Scientist: This site on a bacterial lyase mixes strand backbone, greasy side chains and charges of both signs. How does a small binder cover the grease without stranding the polar groups?

The target is: MHTLIITDDQSTIWFTMQSGNKVASLQTRTGSIKEYPSSGGPYGLALDRAGNVWFCRMGDNKMGRLDPTSGQMAEVDMGRDSLPRRVAAAPDGMLWIALYGNGKLAKLDPVSMKVVKTYQLPAGDGGPYAVTVDGGGMVWANEIKTDTVVRLDPKTEQMRVVNLPSKNVGIRKMVVDANGRLWYMGSHNGRLGVVE

The 85-residue starting binder is: RRFRELRRTRGEGGVVVFEFDIDPKNEEENLKDFIDELRRLGGLDPRDYLDILILFLSDFPPTKRPTEKVRKIILEALGSYFRPD

A model of the two together, with the target as the first chain:
């Protein structure tokens, strides 16, 4: 198991098995597991509004989409050397993907299956890694080669950089709680952080 | 298991950041202590507890499927959120 999310009704945990090239579900009531073969080293995942599972194929520069009802897979090419890491769903239905390989965030429309815009993050080649969207629609992403997180307002397209208090943090996942606090795990320094 | 707080207050633009040391080597004890610390922090709904728990467990080796142990921990954490202490 590499990373996971839980459905809003908490009935299902979706997770990826990067080296096993699988997406899988766990039913929380029964403990039952179902596996869906994939490729490209599946990593970060999120649900769209229709309940499809979107996941980063970090090794082959694609996003995968699984329809869990049919088991059918689709894909979107994210560009040469994009090396996507994590994806988050926004309240407006868009998906936001951290493109580790080219220093950008991508905004993807899961209905049209198209990247609608990319955003250059401030470090240039800072290795965007984790991404999450808060309740106000602000997009939070880190650049793992730095000790910062970036807040992007998708309406104004303005970015704000937050310098973290320690070095060599190595954020690979972030979440926002119900009070709007941003939580992060420093995978390199073993520190859990909170941005208010 | 206890956190080692490296508490830091940042007043720049109203952003406050603080950090806690985590020791992932003692997963079961750390998990129980971690849940207790989240309850002390407060202002978290049941979904927040699970999301933060997932964040805490993000260093699981990538070659392993969810084990019976990991599944059990997640299910117990869900149950704990809906039961009085």

Colleague: It pairs its strand with target Leu192 to Glu196 and lays helices against target Trp183 and Leu4. All the structures and binding effects are computed, and none has been checked by experiment. Each round swaps binder residues in the parent, the best design so far.

Scientist: The first round swaps Phe34 to Leu, Gly43 to Asn and Pro62 to Gln. The originals touch target Leu192, Asn179 and His2, respectively. Is binding tighter or looser?

Colleague: Neither; predicted binding is about the same, so the parent stays. Leu34 loses steady contact, Asn43 adds a backbone hydrogen bond to target Arg181, and Gln62 only grazes the target. Gains and losses may cancel.

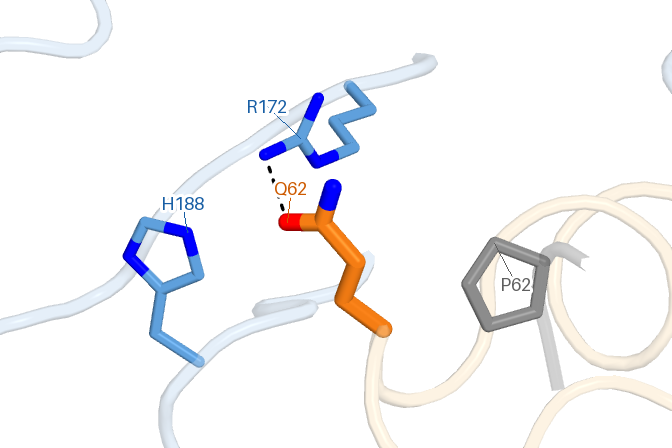
Pro62 to Gln near target Arg172 and His188, with the old binder overlaid on the new pose and the old side chain gray, the new orange and target residues blue. Throughout, dashed lines are the polar contacts of just the one model drawn; the text counts only contacts that most of the models share.

Scientist: Phe34 rests on target Leu192, and Ile52 on target Trp183. Do Phe34 to Val and Ile52 to Val damage binding?

Colleague: They do; predicted binding suffers, and no reliable pose emerges. Shortening both side chains may leave this hydrophobic patch underfilled.

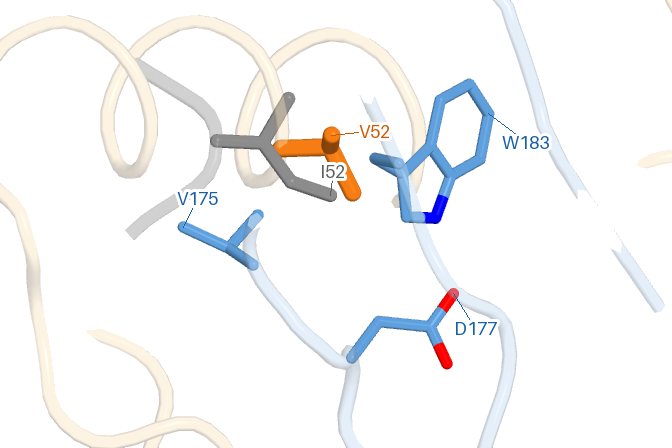
Ile52 to Val, with target Val175, Asp177 and Trp183.

Scientist: Take Leu6 to Phe, Phe20 to Leu and Asp48 to Pro. Leu6 has no steady contact, Phe20 pairs backbones with target Leu192, and Asp48 hydrogen-bonds to target Ala178. Would they destabilise the complex?

Colleague: Yes, it is likely destabilised, and its pose is uncertain. Proline cannot make that hydrogen bond and may strain the helix, though either companion could contribute.

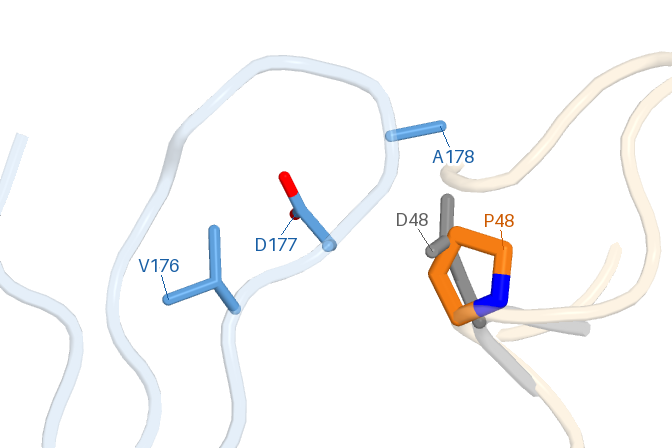
Asp48 to Pro, with target Val176, Asp177 and Ala178.

Scientist: Consider Val15 to Asn, Val17 to Ile, Leu41 to Glu and Ser58 to Glu. The valines touch target Val162 and Pro165, respectively, Leu41 meets target Trp183, and Ser58 grazes target Lys173. Is binding raised, lowered or preserved?

Colleague: Raised, in the prediction, so this becomes the parent. Glu58 forms salt bridges with target Arg86 and Lys173 and hydrogen-bonds to Thr3 and the Leu4 backbone. Asn15 hydrogen-bonds to target Arg160 and Glu196, Ile17 keeps Pro165, and Glu41 loses contact. An acid between two bases is an attractive explanation, but no swap is isolated.

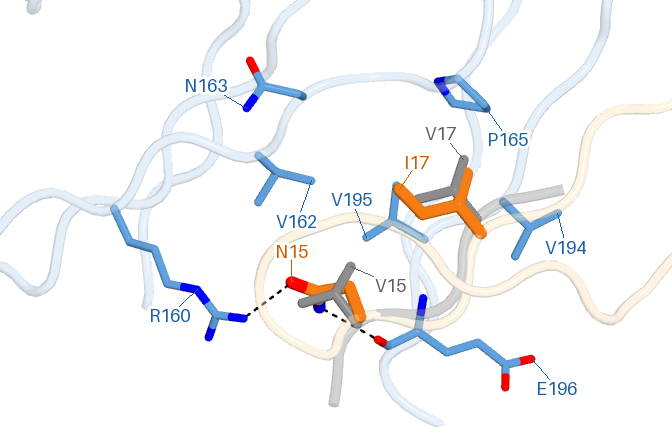
Val17 to Ile and Val15 to Asn, with target Arg160, Val162, Pro165, Val195 and Glu196.

Scientist: Phe34 still covers target Leu192, and helical Ile54 covers target Leu4 and Ile6. Do Phe34 to Leu and Ile54 to Val strengthen or weaken the complex?

Colleague: Neither, as modelled, and the parent stays. Leu34 only brushes Leu192, and Val54 keeps just Leu4. Modest trimming seems tolerable here.

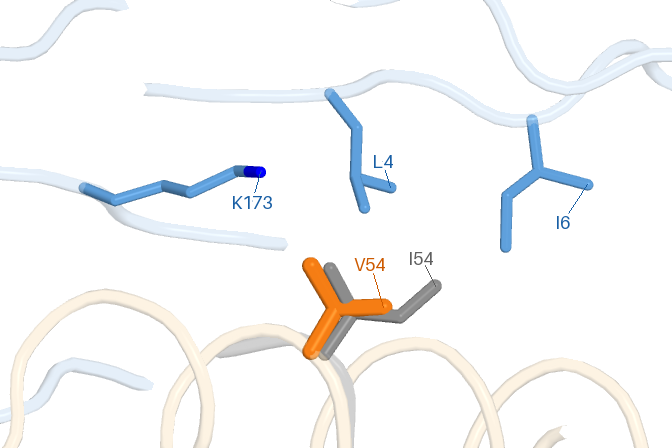
Ile54 to Val, with target Leu4, Ile6 and Lys173.

Scientist: Arg47 forms a salt bridge with target Asp8, Asp48 sits near target Asp177, and Arg71 has no steady partner. Are Arg47 to Lys, Asp48 to Ser and Arg71 to Gln an upgrade?

Colleague: Yes, a predicted upgrade, and all three carry forward. Lys47 lies against target Ile6, Thr7 and Asp8 without the bridge, while Gln71 stays free. Ser48 keeps the hydrogen bond to target Ala178 and sheds the charge facing Asp177. Relief of that repulsion may outweigh the lost bridge.

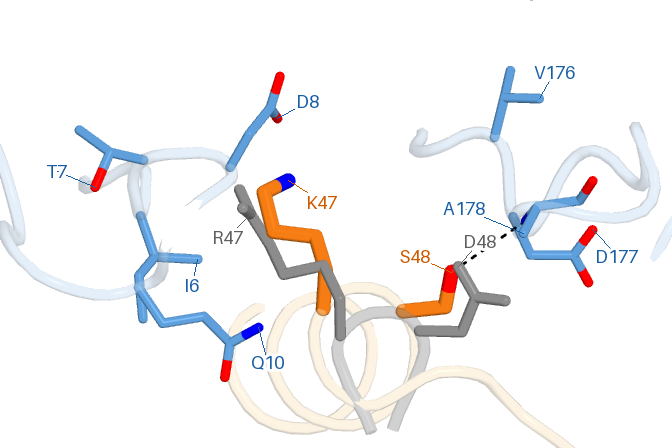
Arg47 to Lys and Asp48 to Ser, with target Ile6, Asp8, Asp177 and Ala178.

Scientist: Next come Phe18 to Tyr, Ile54 to His and Phe60 to Leu. Phe18 pairs with target Val194, Ile54 covers target Leu4 and Ile6, and Phe60 touches target Met185. Tighter or looser?

Colleague: Much looser, by prediction, with no trustworthy pose. Polar histidine may suit those aliphatic neighbours poorly, but the blame cannot be divided.

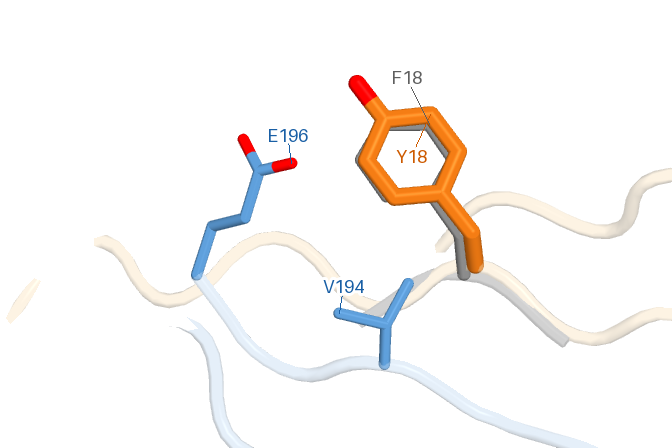
Phe18 to Tyr, with target Val194 and Glu196.

Scientist: Binder Glu19 hydrogen-bonds to target Ser166 and Tyr184 and forms a salt bridge with Arg191. Asp21 also touches that arginine, while Glu12 grazes target Val162. Do Glu12 to Val, Glu19 to Lys and Asp21 to Ala damage binding?

Colleague: They do; computed binding suffers and the pose shifts. Lys19 and Ala21 scarcely reach the target, and Val12 has no steady contact. Removing both acids beside Arg191 probably costs the strand an anchor.

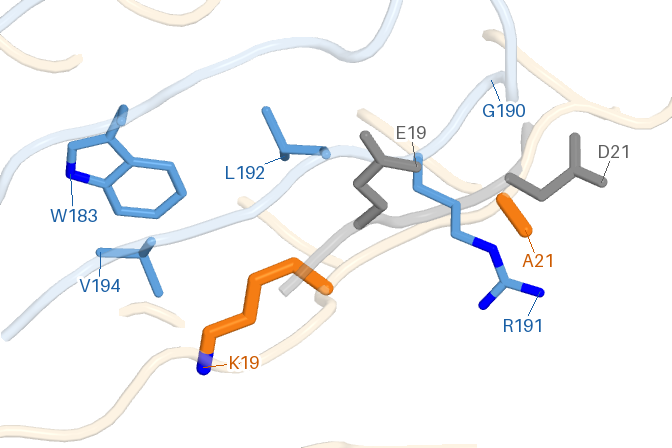
Glu19 to Lys and Asp21 to Ala near target Gly190, Arg191 and Leu192, with the old binder overlaid on the new pose.

Scientist: Would Glu19 to Arg and Lys47 to Arg destabilise the complex? Glu19 holds that polar network, and Lys47 lies along target Ile6 to Asp8.

Colleague: Yes, it is likely destabilised. The pose moves, and although Arg47 regains the bridge to Asp8, Arg19 puts positive charge beside target Arg191. That repulsion and the lost hydrogen bonds are the likelier cause.

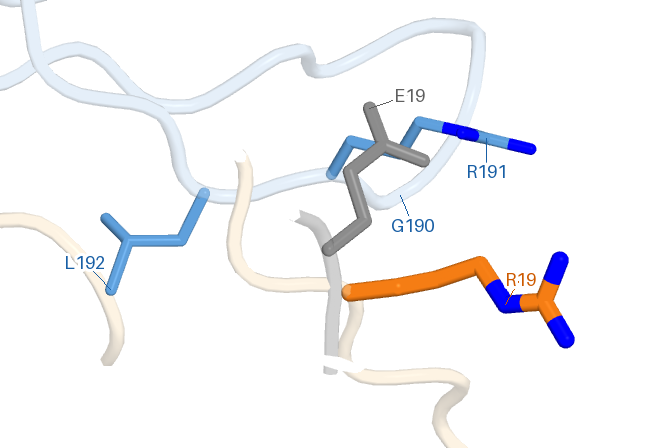
Glu19 to Arg near target Gly190, Arg191 and Leu192, with the old binder overlaid on the new pose.

Scientist: Consider Glu12 to Asp, Glu19 to Val, Lys47 to Phe and Asp51 to Ser. Asp51 touches target Val175, and the others sit as before. Is binding raised, lowered or preserved?

Colleague: Sharply lowered, in the model, leaving no dependable pose. Valine offers none of Glu19's polar bonds, although four swaps obscure the cause.

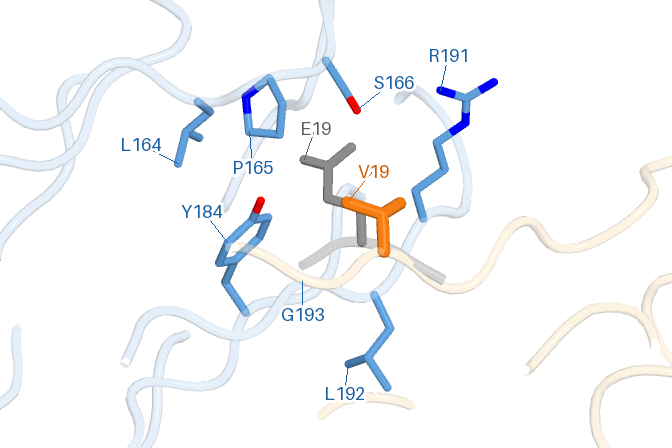
Glu19 to Val, with target Pro165, Ser166, Tyr184 and Arg191.

Scientist: Do Glu19 to Gly and Asp51 to Asn, at those same contacts with target Arg191 and Val175, strengthen or weaken the complex?

Colleague: They are predicted to weaken it. Asn51 keeps Val175, but Gly19 hardly touches Arg191, and the pose shifts. Since glycine is neutral, losing the glutamate's bonds may be costly even without repulsion.

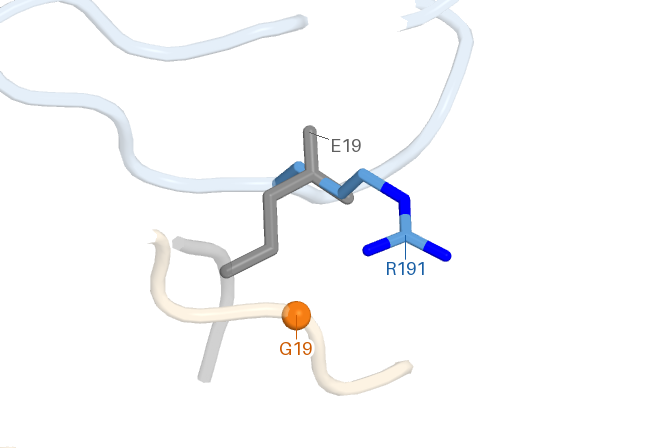
Glu19 to Gly near target Arg191, with the old binder overlaid on the new pose.

Scientist: Are Glu19 to Leu, Phe56 to Trp and Glu58 to Ser an upgrade? Phe56 covers target Met185 and Leu192, while the glutamates pair with target Arg191, Arg86 and Lys173.

Colleague: No, a large predicted downgrade, without a credible pose. Both acidic anchors disappear, and the bulkier tryptophan may crowd its neighbours.

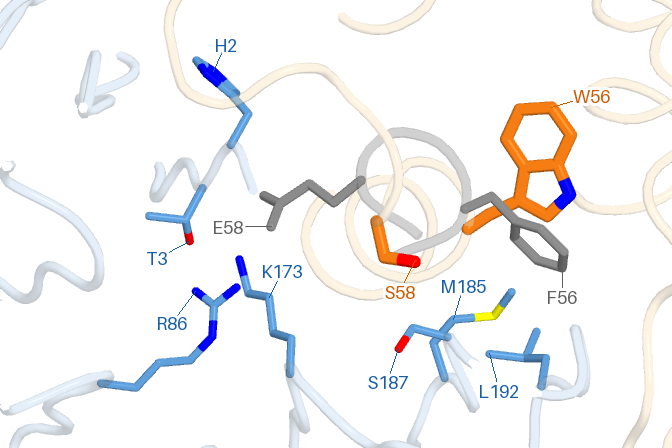
Glu58 to Ser and Phe56 to Trp, with target Arg86, Lys173, Met185 and Leu192.

Scientist: With Glu19 to Thr and Ile54 to Met, we alter the partner of target Ser166, Tyr184 and Arg191 and the cover over target Leu4 and Ile6. Tighter or looser?

Colleague: Far looser, as computed. Thr19 merely skims the site, probably too short to replace glutamate's bonds. Met54 keeps only Leu4, but so did the tolerated valine, which points more toward position 19.

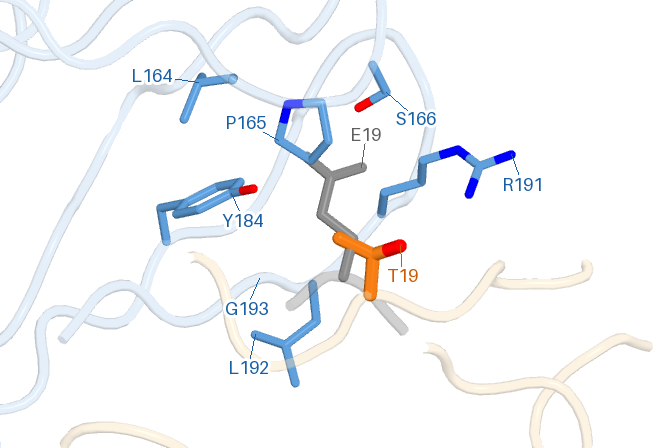
Glu19 to Thr, with target Pro165, Ser166, Tyr184 and Arg191.

Scientist: Do Val16 to His, Ser48 to Arg, Tyr81 to Leu and Phe82 to His damage binding? Val16 pairs with target Glu196, Ser48 meets Asp177 and Ala178, Tyr81 grazes Gln10, and Phe82 rests on Ile6 and Thr28.

Colleague: They do; predicted binding suffers badly, and no pose is convincing. Arginine might complement Asp177 yet be too bulky there, and His82 makes a greasy contact more polar. Both are guesses.

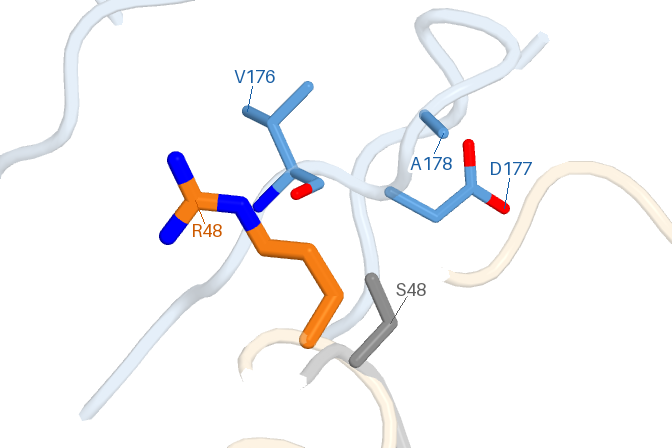
Ser48 to Arg, with target Val176, Asp177 and Ala178.

Scientist: Ile54 covers target Leu4 and Ile6, and Leu55 touches target Lys173, Val175, Trp183 and Tyr184. Would Ile54 to Leu and Leu55 to Met destabilise the complex?

Colleague: No, it is likely stabilised, and this becomes the parent. Leu54 adds target Ile5, while Met55 trades the aromatics for target Met185. Binder Ile22 also settles against target Met185 and Leu192. The reshaped hydrophobic pair may seat the helix more snugly.

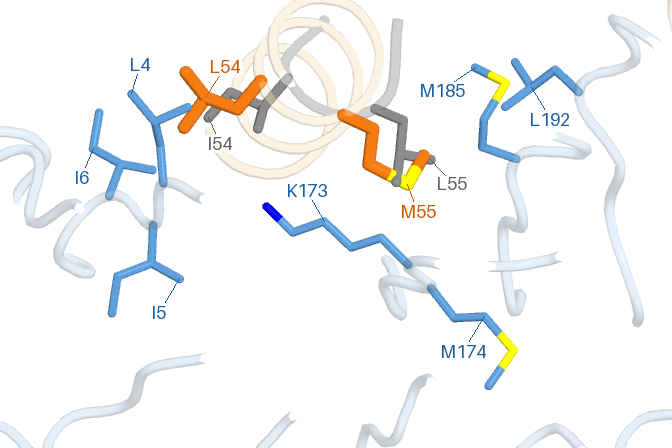
Leu55 to Met and Ile54 to Leu, with target Leu4, Ile5, Ile6, Lys173 and Met185.

Scientist: Consider Phe18 to Lys, Phe20 to Tyr and Asp23 to Leu. The phenylalanines pair backbones with target Val194 and Leu192, and Asp23 has no steady partner. Is binding raised, lowered or preserved?

Colleague: Preserved, by prediction, so the parent stays. Both pairings survive, Lys18 forms a salt bridge with target Glu196, and Leu23 touches target Gly190. Binder Asp59 loses its bridge to target Arg172, perhaps offsetting those gains.

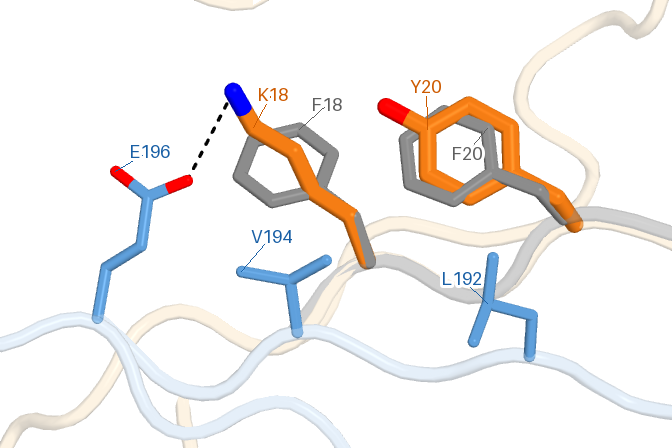
Phe18 to Lys and Phe20 to Tyr, with target Leu192, Val194 and Glu196.

Scientist: Phe18 has that backbone pairing, and Pro62 just brushes target Ser187. Do Phe18 to Lys and Pro62 to Tyr strengthen or weaken the complex?

Colleague: They strengthen it in the model, and both are kept. Lys18 holds the pairing without a salt bridge, while Tyr62 spreads over target Met1, Arg172 and Ser187. The broad ring plausibly helps, since the earlier glutamine hardly reached, but it is never tried alone.

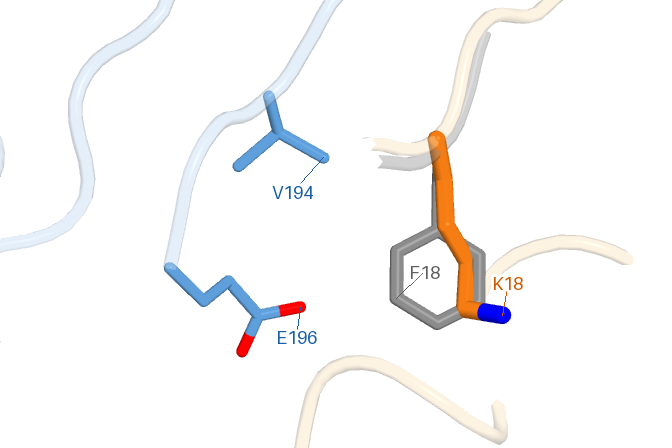
Phe18 to Lys, with target Val194 and Glu196.

Scientist: Glu12 has no steady contact now, and Leu38 rests on target Trp183. Are Glu12 to Ile and Leu38 to Ile an upgrade?

Colleague: No, a steep predicted downgrade. Ile12 only grazes target Val161, while Ile38 and binder Leu6 both lose Trp183. Branching nearer the backbone may spoil the helix's fit against the tryptophan.

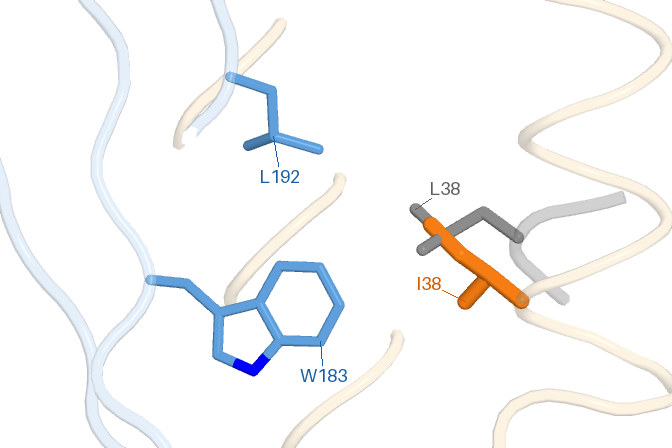
Leu38 to Ile, with target Trp183 and Leu192.

Scientist: Which design comes out best?

Colleague: The parent that gained Lys18 and Tyr62. It also carries Asn15, Ile17, Glu41, Lys47, Ser48, Leu54, Met55, Glu58 and Gln71, and is predicted to bind far better than the start, with a confidently modelled interface.

Its sequence is: RRFRELRRTRGEGGNVIKEFDIDPKNEEENLKDFIDELRREGGLDPKSYLDILLMFLEDFPYTKRPTEKVQKIILEALGSYFRPD

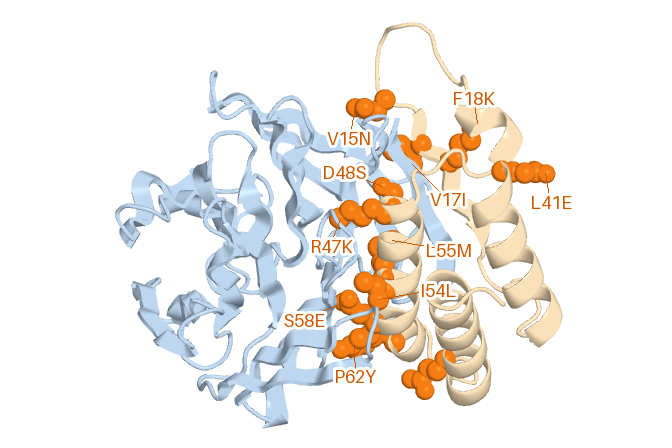
The whole final complex, with the target pale blue, the binder pale orange and side chains that differ from the start as orange spheres.

Scientist: So what does this target want from a binder?

Colleague: The predictions favor a strand paired with target Leu192 to Glu196, anchored by binder Glu19 against target Ser166, Tyr184 and Arg191. They favor another glutamate at 58, between target Arg86 and Lys173. Between these anchors they prefer well-fitted hydrophobic side chains: Leu38 and Ile52 on target Trp183, Leu54 on Leu4 to Ile6, and Met55 and Phe56 on Met185. A small neutral residue suits binder position 48, beside target Asp177, and tyrosine suits 62.

They argue against replacing Glu19, since every round that does so fares worse. More tentatively, because swaps come in groups, avoid proline or arginine at 48, histidine at 54, isoleucine at 38, and shrinking 34 and 52 together.